Mutating a nanobody against dTDP-4-dehydrorhamnose 3,5-epimerase

The target was bacterial dTDP-4-dehydrorhamnose 3,5-epimerase: MIFHDTPLAGAHLVELEKRGDDRGFFARFYCQREFEAAGLNPIFVQLNNSLTVQRGTLRGMHYQLPPAAEVKVVRCIQGALYDVIADLRPQSPTYGQWFGAELSAENRLMMYVPQGFCHGFVTLTDNAEALYMSSAFYSPDHERGIRYDDPWLGIEWPVELKELSEKDQRWPRYDPRSPDTKTLRDLP

The starting nanobody, numbered sequentially like the target, was: QVQLQESGGGLVQAGDSLRLSCAASGRSLSNYTMGWFRQAPGKEREFVAASQFLTYYADSVKGRFTISRNNAKNTVYLQMNSLKPEDTAVYYCVAGLGAFPNLDRLPDNLKYWGQGTQVTVSS

Every structure and binding outcome here was predicted by computer rather than measured.

1. We began in the nanobody's CDR3 with Phe100→Tyr, which was predicted to leave the complex about as stable as before. The phenylalanine had rested against target Glu102, whereas the tyrosine only grazed it, so that contact seemed to matter little. The starting design remained our template, the best design so far.

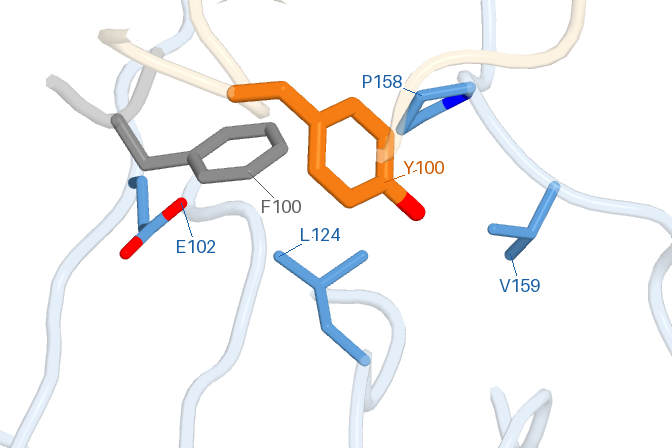
Phe100→Tyr, with the old side chain gray, the new one orange, and target Glu102, Leu124, Pro158 and Val159 blue. These views use one predicted model apiece and draw its polar contacts as dashes; the text goes by what most predictions agree on, which may be fewer bonds.

2. At the same position, Phe100→Val was expected neither to help nor to hurt. The smaller valine gave up target Glu102 and found no lasting partner, which suggested that an aromatic ring was dispensable here. The template stayed the same.

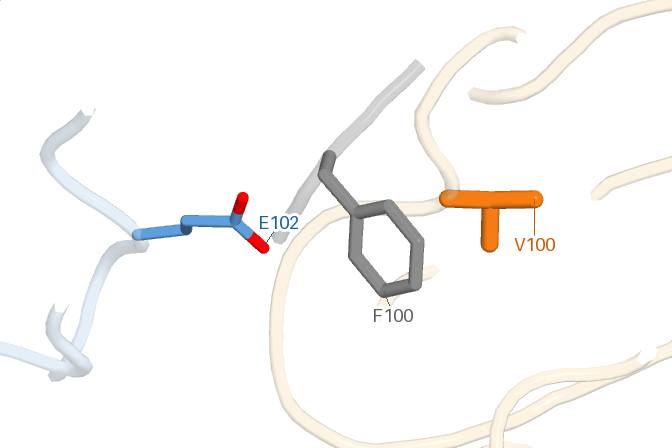
Phe100→Val beside target Glu102.

3. Three CDR3 mutations together, Leu97→Lys, Gly98→Phe and Phe100→Tyr, were predicted to destabilize the complex greatly, and were dropped. In the template, Leu97 lay against target Tyr82, Glu156 and Pro158, and Gly98 brushed target Tyr82, Glu102 and Pro158. The variant could not be placed reliably. Since Tyr100 alone had been tolerated, suspicion fell on the charge at 97, the bulk at 98, or both.

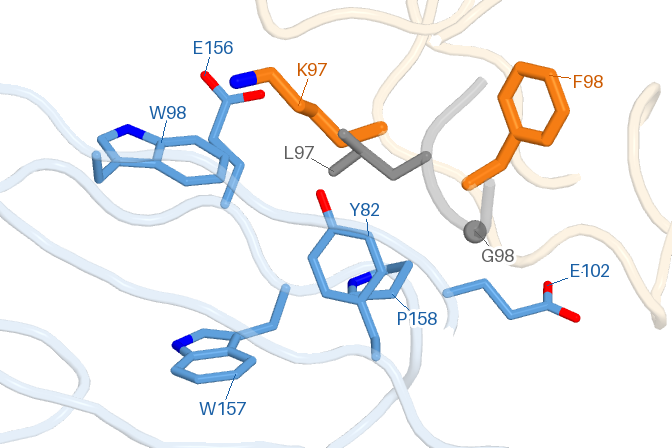
Leu97→Lys and Gly98→Phe near target Tyr82, Glu102, Glu156 and Pro158.

4. Ser30→Arg in CDR1, combined with Leu97→Phe and Phe100→Pro, was expected to hurt badly. Ser30 had no persistent contact, but the other two mutations replaced side chains lying on target Tyr82, Glu156, Pro158 and Glu102. No trustworthy binding arrangement emerged. A ring at 97 might have been too bulky, or proline might have distorted the loop, but the effects could not be separated. None was kept.

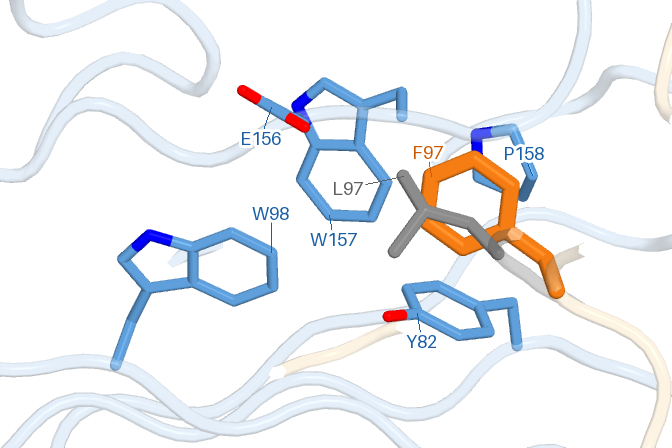
Leu97→Phe among target Tyr82, Trp98, Glu156, Trp157 and Pro158.

5. Asp108→Gly, in CDR3, was predicted to stabilize the complex. Neither residue held on to the target, yet their neighbours gained contacts: nanobody Arg105 with target Leu124, Pro107 with target Val159, and Leu110 with target Pro158. Glycine's flexible backbone, or the removal of a negative charge, may have let the loop settle closer. This variant became the template.

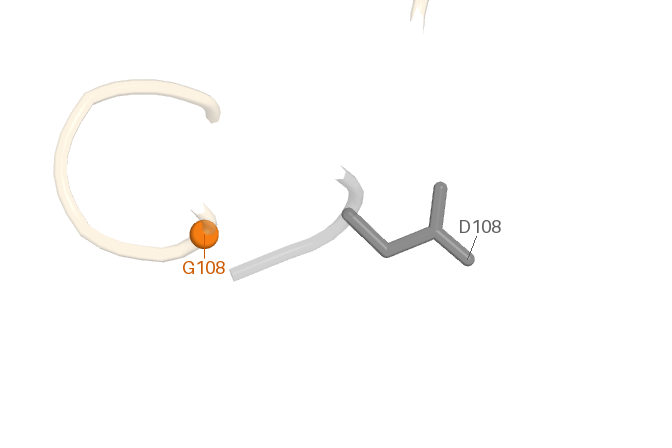
Asp108→Gly, with the earlier nanobody superposed on the new pose and no target residue close enough to draw.

6. For Arg105→Gln in CDR3, predicted stability was essentially unchanged. Glutamine lost the arginine's salt bridge to target Glu102 and its contact with target Leu124. Meanwhile, nanobody Asn31 gained a hydrogen bond to the backbone of target Trp98, which perhaps offset the loss. The template kept its arginine.

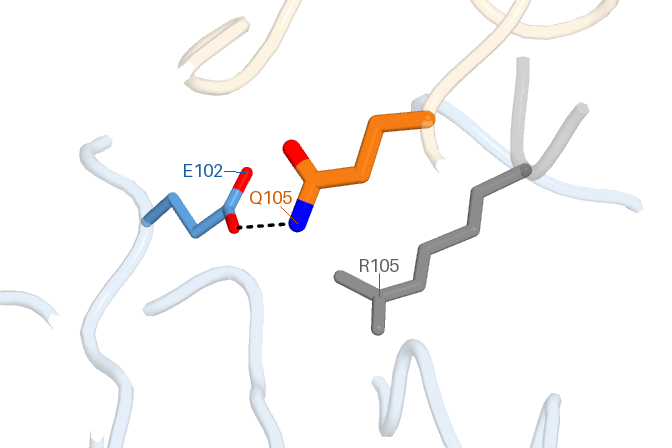
Arg105→Gln near target Glu102, with the earlier nanobody superposed on the new pose.

7. The CDR3 mutation Gly98→Glu was expected to hurt. Where glycine had skimmed target Tyr82 and Glu102, glutamate pressed against target Leu124 and Pro158, and nanobody Arg105 lost its own contact with that leucine. A carboxylate on a hydrophobic patch, close to an acidic residue, was probably costly. Glycine stayed.

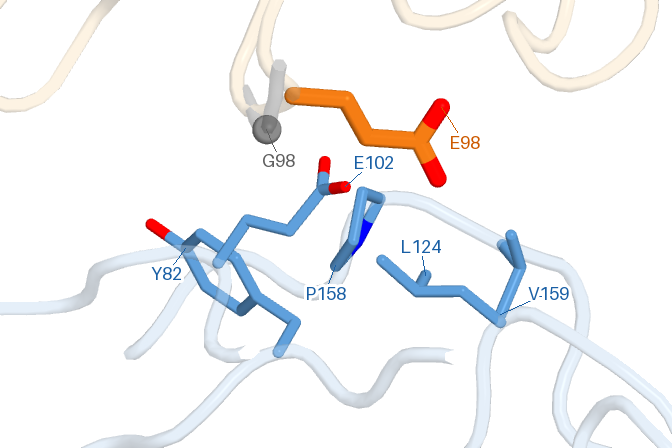
Gly98→Glu with target Tyr82, Glu102, Leu124, Pro158 and Val159.

8. Further along CDR3, Leu110→Phe was predicted to destabilize the complex. Leucine had leaned on target Pro158, but phenylalanine found no regular partner, and the nanobody shifted. Some contacts formed elsewhere, while nanobody Phe53 lost target Phe99, Leu54 lost target His4, and Arg105 lost its salt bridge to target Glu102. The ring apparently did not fit the leucine's place, and it was discarded.

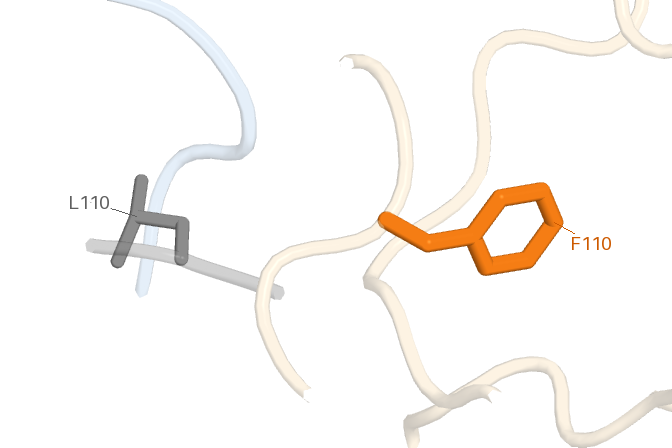
Leu110→Phe, with the earlier nanobody overlaid on the new pose and no target residue in range.

9. Leu97→Met was expected to hurt severely. Methionine retained the leucine's contacts with target Tyr82, Glu156 and Pro158 and even added target Trp157, so the contacts did not explain the result. Possibly the site preferred leucine's branched shape to a longer, more flexible chain. The template was unchanged.

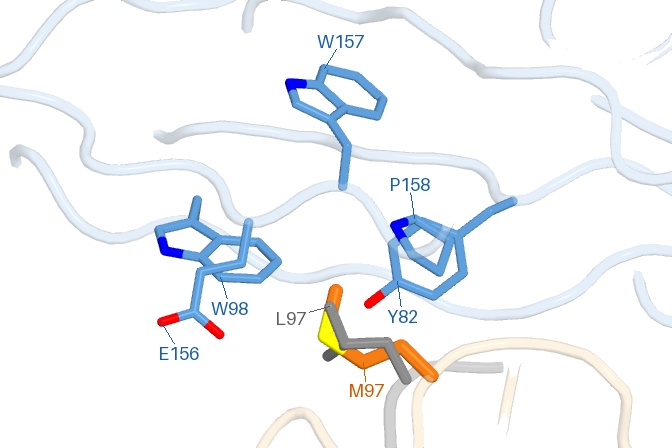
Leu97→Met among target Tyr82, Trp98, Glu156, Trp157 and Pro158.

10. In CDR2, Phe53→Val was predicted to stabilize the complex. The ring had touched target Pro7 and Phe99; valine kept Phe99 and exchanged Pro7 for target His4 and Leu13. On either side, nanobody Gln52 gained target Phe99 and Leu54 gained target Leu13. A smaller hydrophobic residue seemed to seat the whole loop better, and Val53 entered the template.

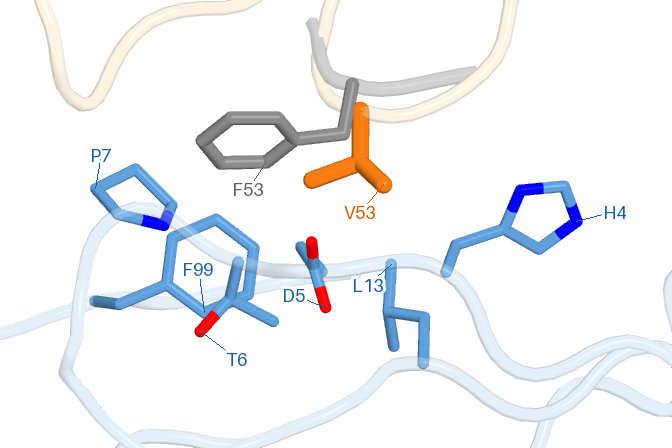
Phe53→Val near target His4, Thr6, Pro7, Leu13 and Phe99.

11. A variant carrying Gly98→Ala, Pro101→Ala and Leu106→Ile, all in CDR3, was expected to help. Ala98 still only brushed target Tyr82 and Glu102, and position 101 remained unengaged. Ile106, however, nestled against target Leu124, Pro158 and Val159, whereas leucine had made no lasting contact. Nanobody Arg105 also gained a backbone hydrogen bond with target Arg55, and Val53 reached target Thr6. The isoleucine's hydrophobic packing was a plausible contributor, but no mutation was tested alone. All three joined the template.

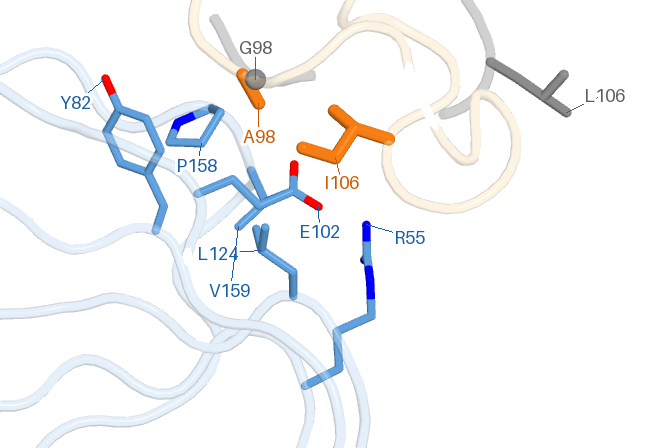
Leu106→Ile and Gly98→Ala with target Arg55, Tyr82, Glu102, Leu124, Pro158 and Val159, the earlier nanobody overlaid on the new pose.

12. With Arg105→Thr, the prediction was a destabilized complex. By now the arginine formed salt bridges with target Glu102 and Glu106, lay against target Ala80 and Thr125, and had its backbone bond with target Arg55. Threonine kept none of these, and nanobody Ile106 lost target Leu124. Glutamine had been tolerated in an earlier template, perhaps because arginine was doing less there. Arg105 was retained.

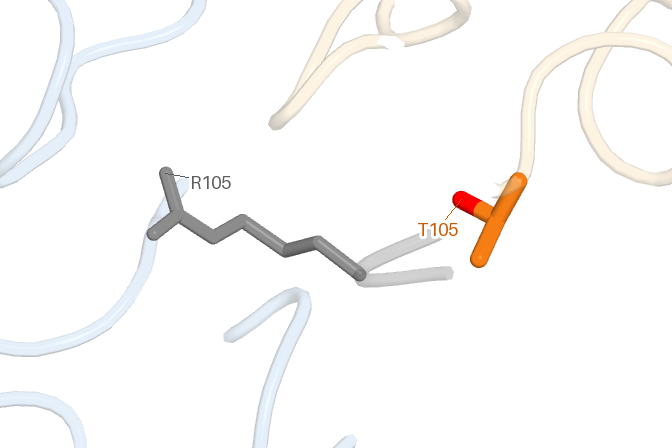
Arg105→Thr, with the earlier nanobody superposed on the new pose and no target residue near enough to show.

13. Together, Gln52→Gly, Arg105→Thr and Ile106→Leu were expected to hurt greatly. All three positions disengaged. In CDR2, that cost the contact with target Phe99 and a hydrogen bond to the backbone of target Gly100. In CDR3, it cost the arginine's salt bridges and the isoleucine's packing. Nanobody Leu110 picked up target Pro158, apparently too little to compensate. The blame could not be apportioned, and the template stood.

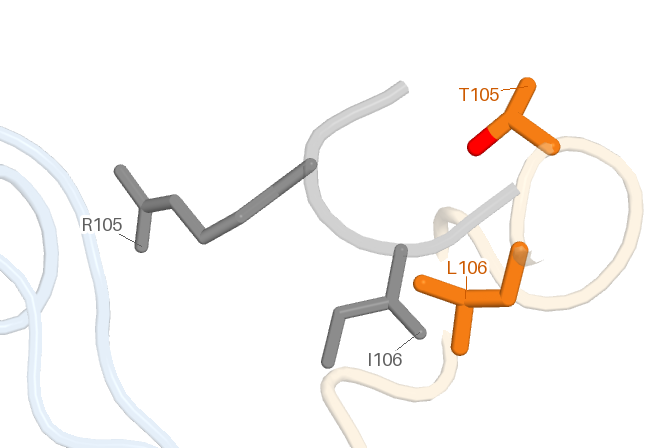
Arg105→Thr and Ile106→Leu, with the earlier nanobody overlaid on the new pose and no target residue in range.

14. In CDR1, Asn31→Asp was predicted to destabilize the complex sharply. Asparagine had rested on target Trp98, which aspartate scarcely reached. Farther away, nanobody Val53 lost target Thr6, and Ile106 lost target Pro158 and Val159. Because the two side chains are nearly the same shape, the negative charge was the likely cause. Asparagine stayed.

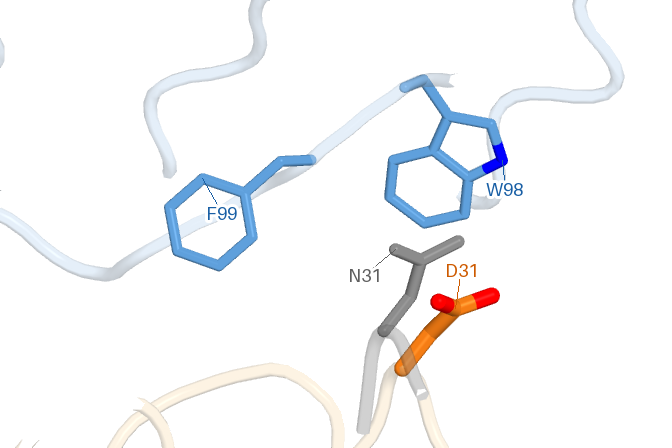
Asn31→Asp beside target Trp98 and Phe99.

15. Back in CDR2, Val53→Lys was expected to hurt a great deal. Valine had been tucked among target His4, Thr6, Leu13 and Phe99. The lysine variant gave no dependable structure to inspect, but a long, charged side chain presumably suited this largely nonpolar spot poorly. The template kept valine.

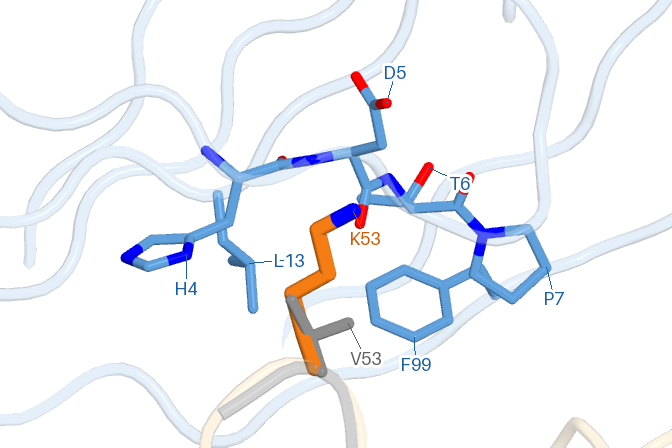
Val53→Lys near target His4, Thr6, Leu13 and Phe99, with the variant laid onto the template's pose.

16. The CDR1 mutation Tyr32→Lys was predicted to destabilize the complex. Tyrosine had both hydrogen-bonded to target Glu156 and lain against it, and lysine substituted a salt bridge. Despite some gains elsewhere, nanobody Ala99 lost its backbone hydrogen bond with target Glu102, and Arg105 lost target Arg55 and Ala80. Pairing the charges seemed not to replace what the ring provided, so tyrosine remained.

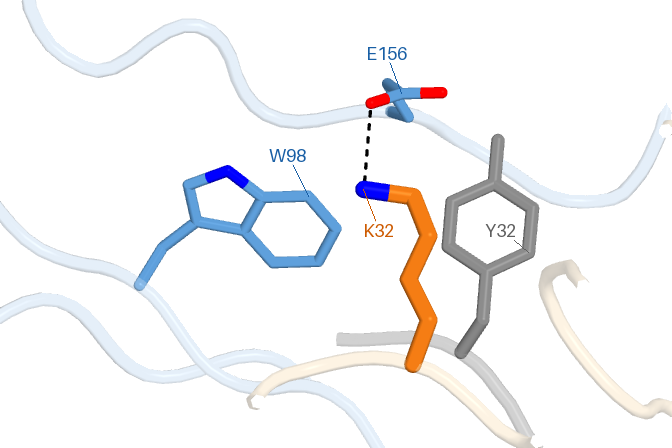
Tyr32→Lys with target Trp98 and Glu156.

17. Gln52→Glu, in CDR2, was expected to hurt. Glutamine had touched target Phe99 and hydrogen-bonded to the backbone of target Gly100; glutamate did neither. An amide can donate a hydrogen bond to a backbone carbonyl and a carboxylate cannot, which may explain the loss. The mutation was not kept.

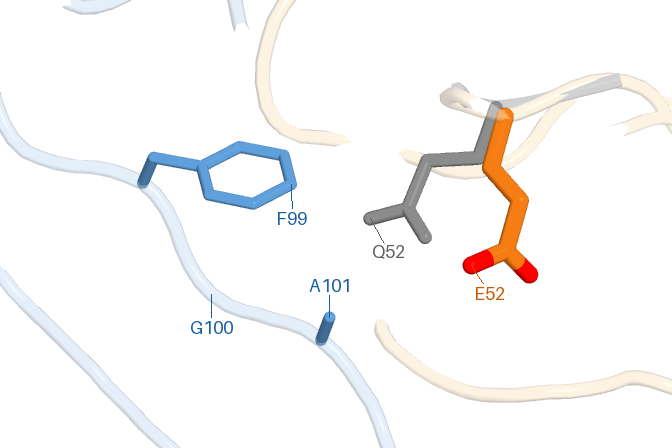
Gln52→Glu beside target Phe99, Gly100 and Ala101.

The best design overall was variant 11, carrying Phe53→Val, Gly98→Ala, Pro101→Ala, Leu106→Ile and Asp108→Gly. Its interface was modelled confidently, and its complex was predicted to be far more stable than the starting one.

Its sequence was: QVQLQESGGGLVQAGDSLRLSCAASGRSLSNYTMGWFRQAPGKEREFVAASQVLTYYADSVKGRFTISRNNAKNTVYLQMNSLKPEDTAVYYCVAGLAAFANLDRIPGNLKYWGQGTQVTVSS

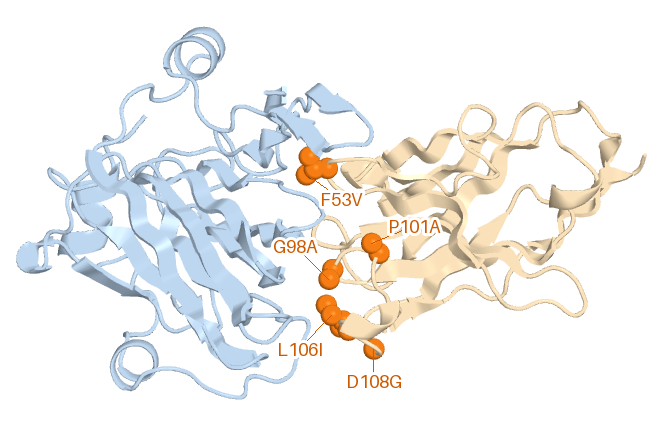
The whole final complex, with the target pale blue, the nanobody pale orange, and side chains that differ from the start as orange spheres.

So what did this target want from a binder? In CDR1, the predictions favored a neutral Asn31 on target Trp98 and an aromatic Tyr32 at target Glu156, which also formed a salt bridge with the never-mutated nanobody Arg27. In CDR2, they favored the amide of Gln52 at the backbone of target Gly100, and a small hydrophobic Val53, beside Leu54, against target His4 and Leu13.

In CDR3, they favored leucine at 97, against target Tyr82 and Pro158, a small residue at 98, and glycine over aspartate at 108. The preferred loop placed the positive Arg105 at target Glu102 and Glu106, and Ile106 on target Leu124, Pro158 and Val159. Nanobody position 100 tolerated both tyrosine and valine. The predictions argued against acidic residues at nanobody positions 31, 52 and 98, lysine at 32 or 53, methionine at 97, threonine at 105 and phenylalanine at 110.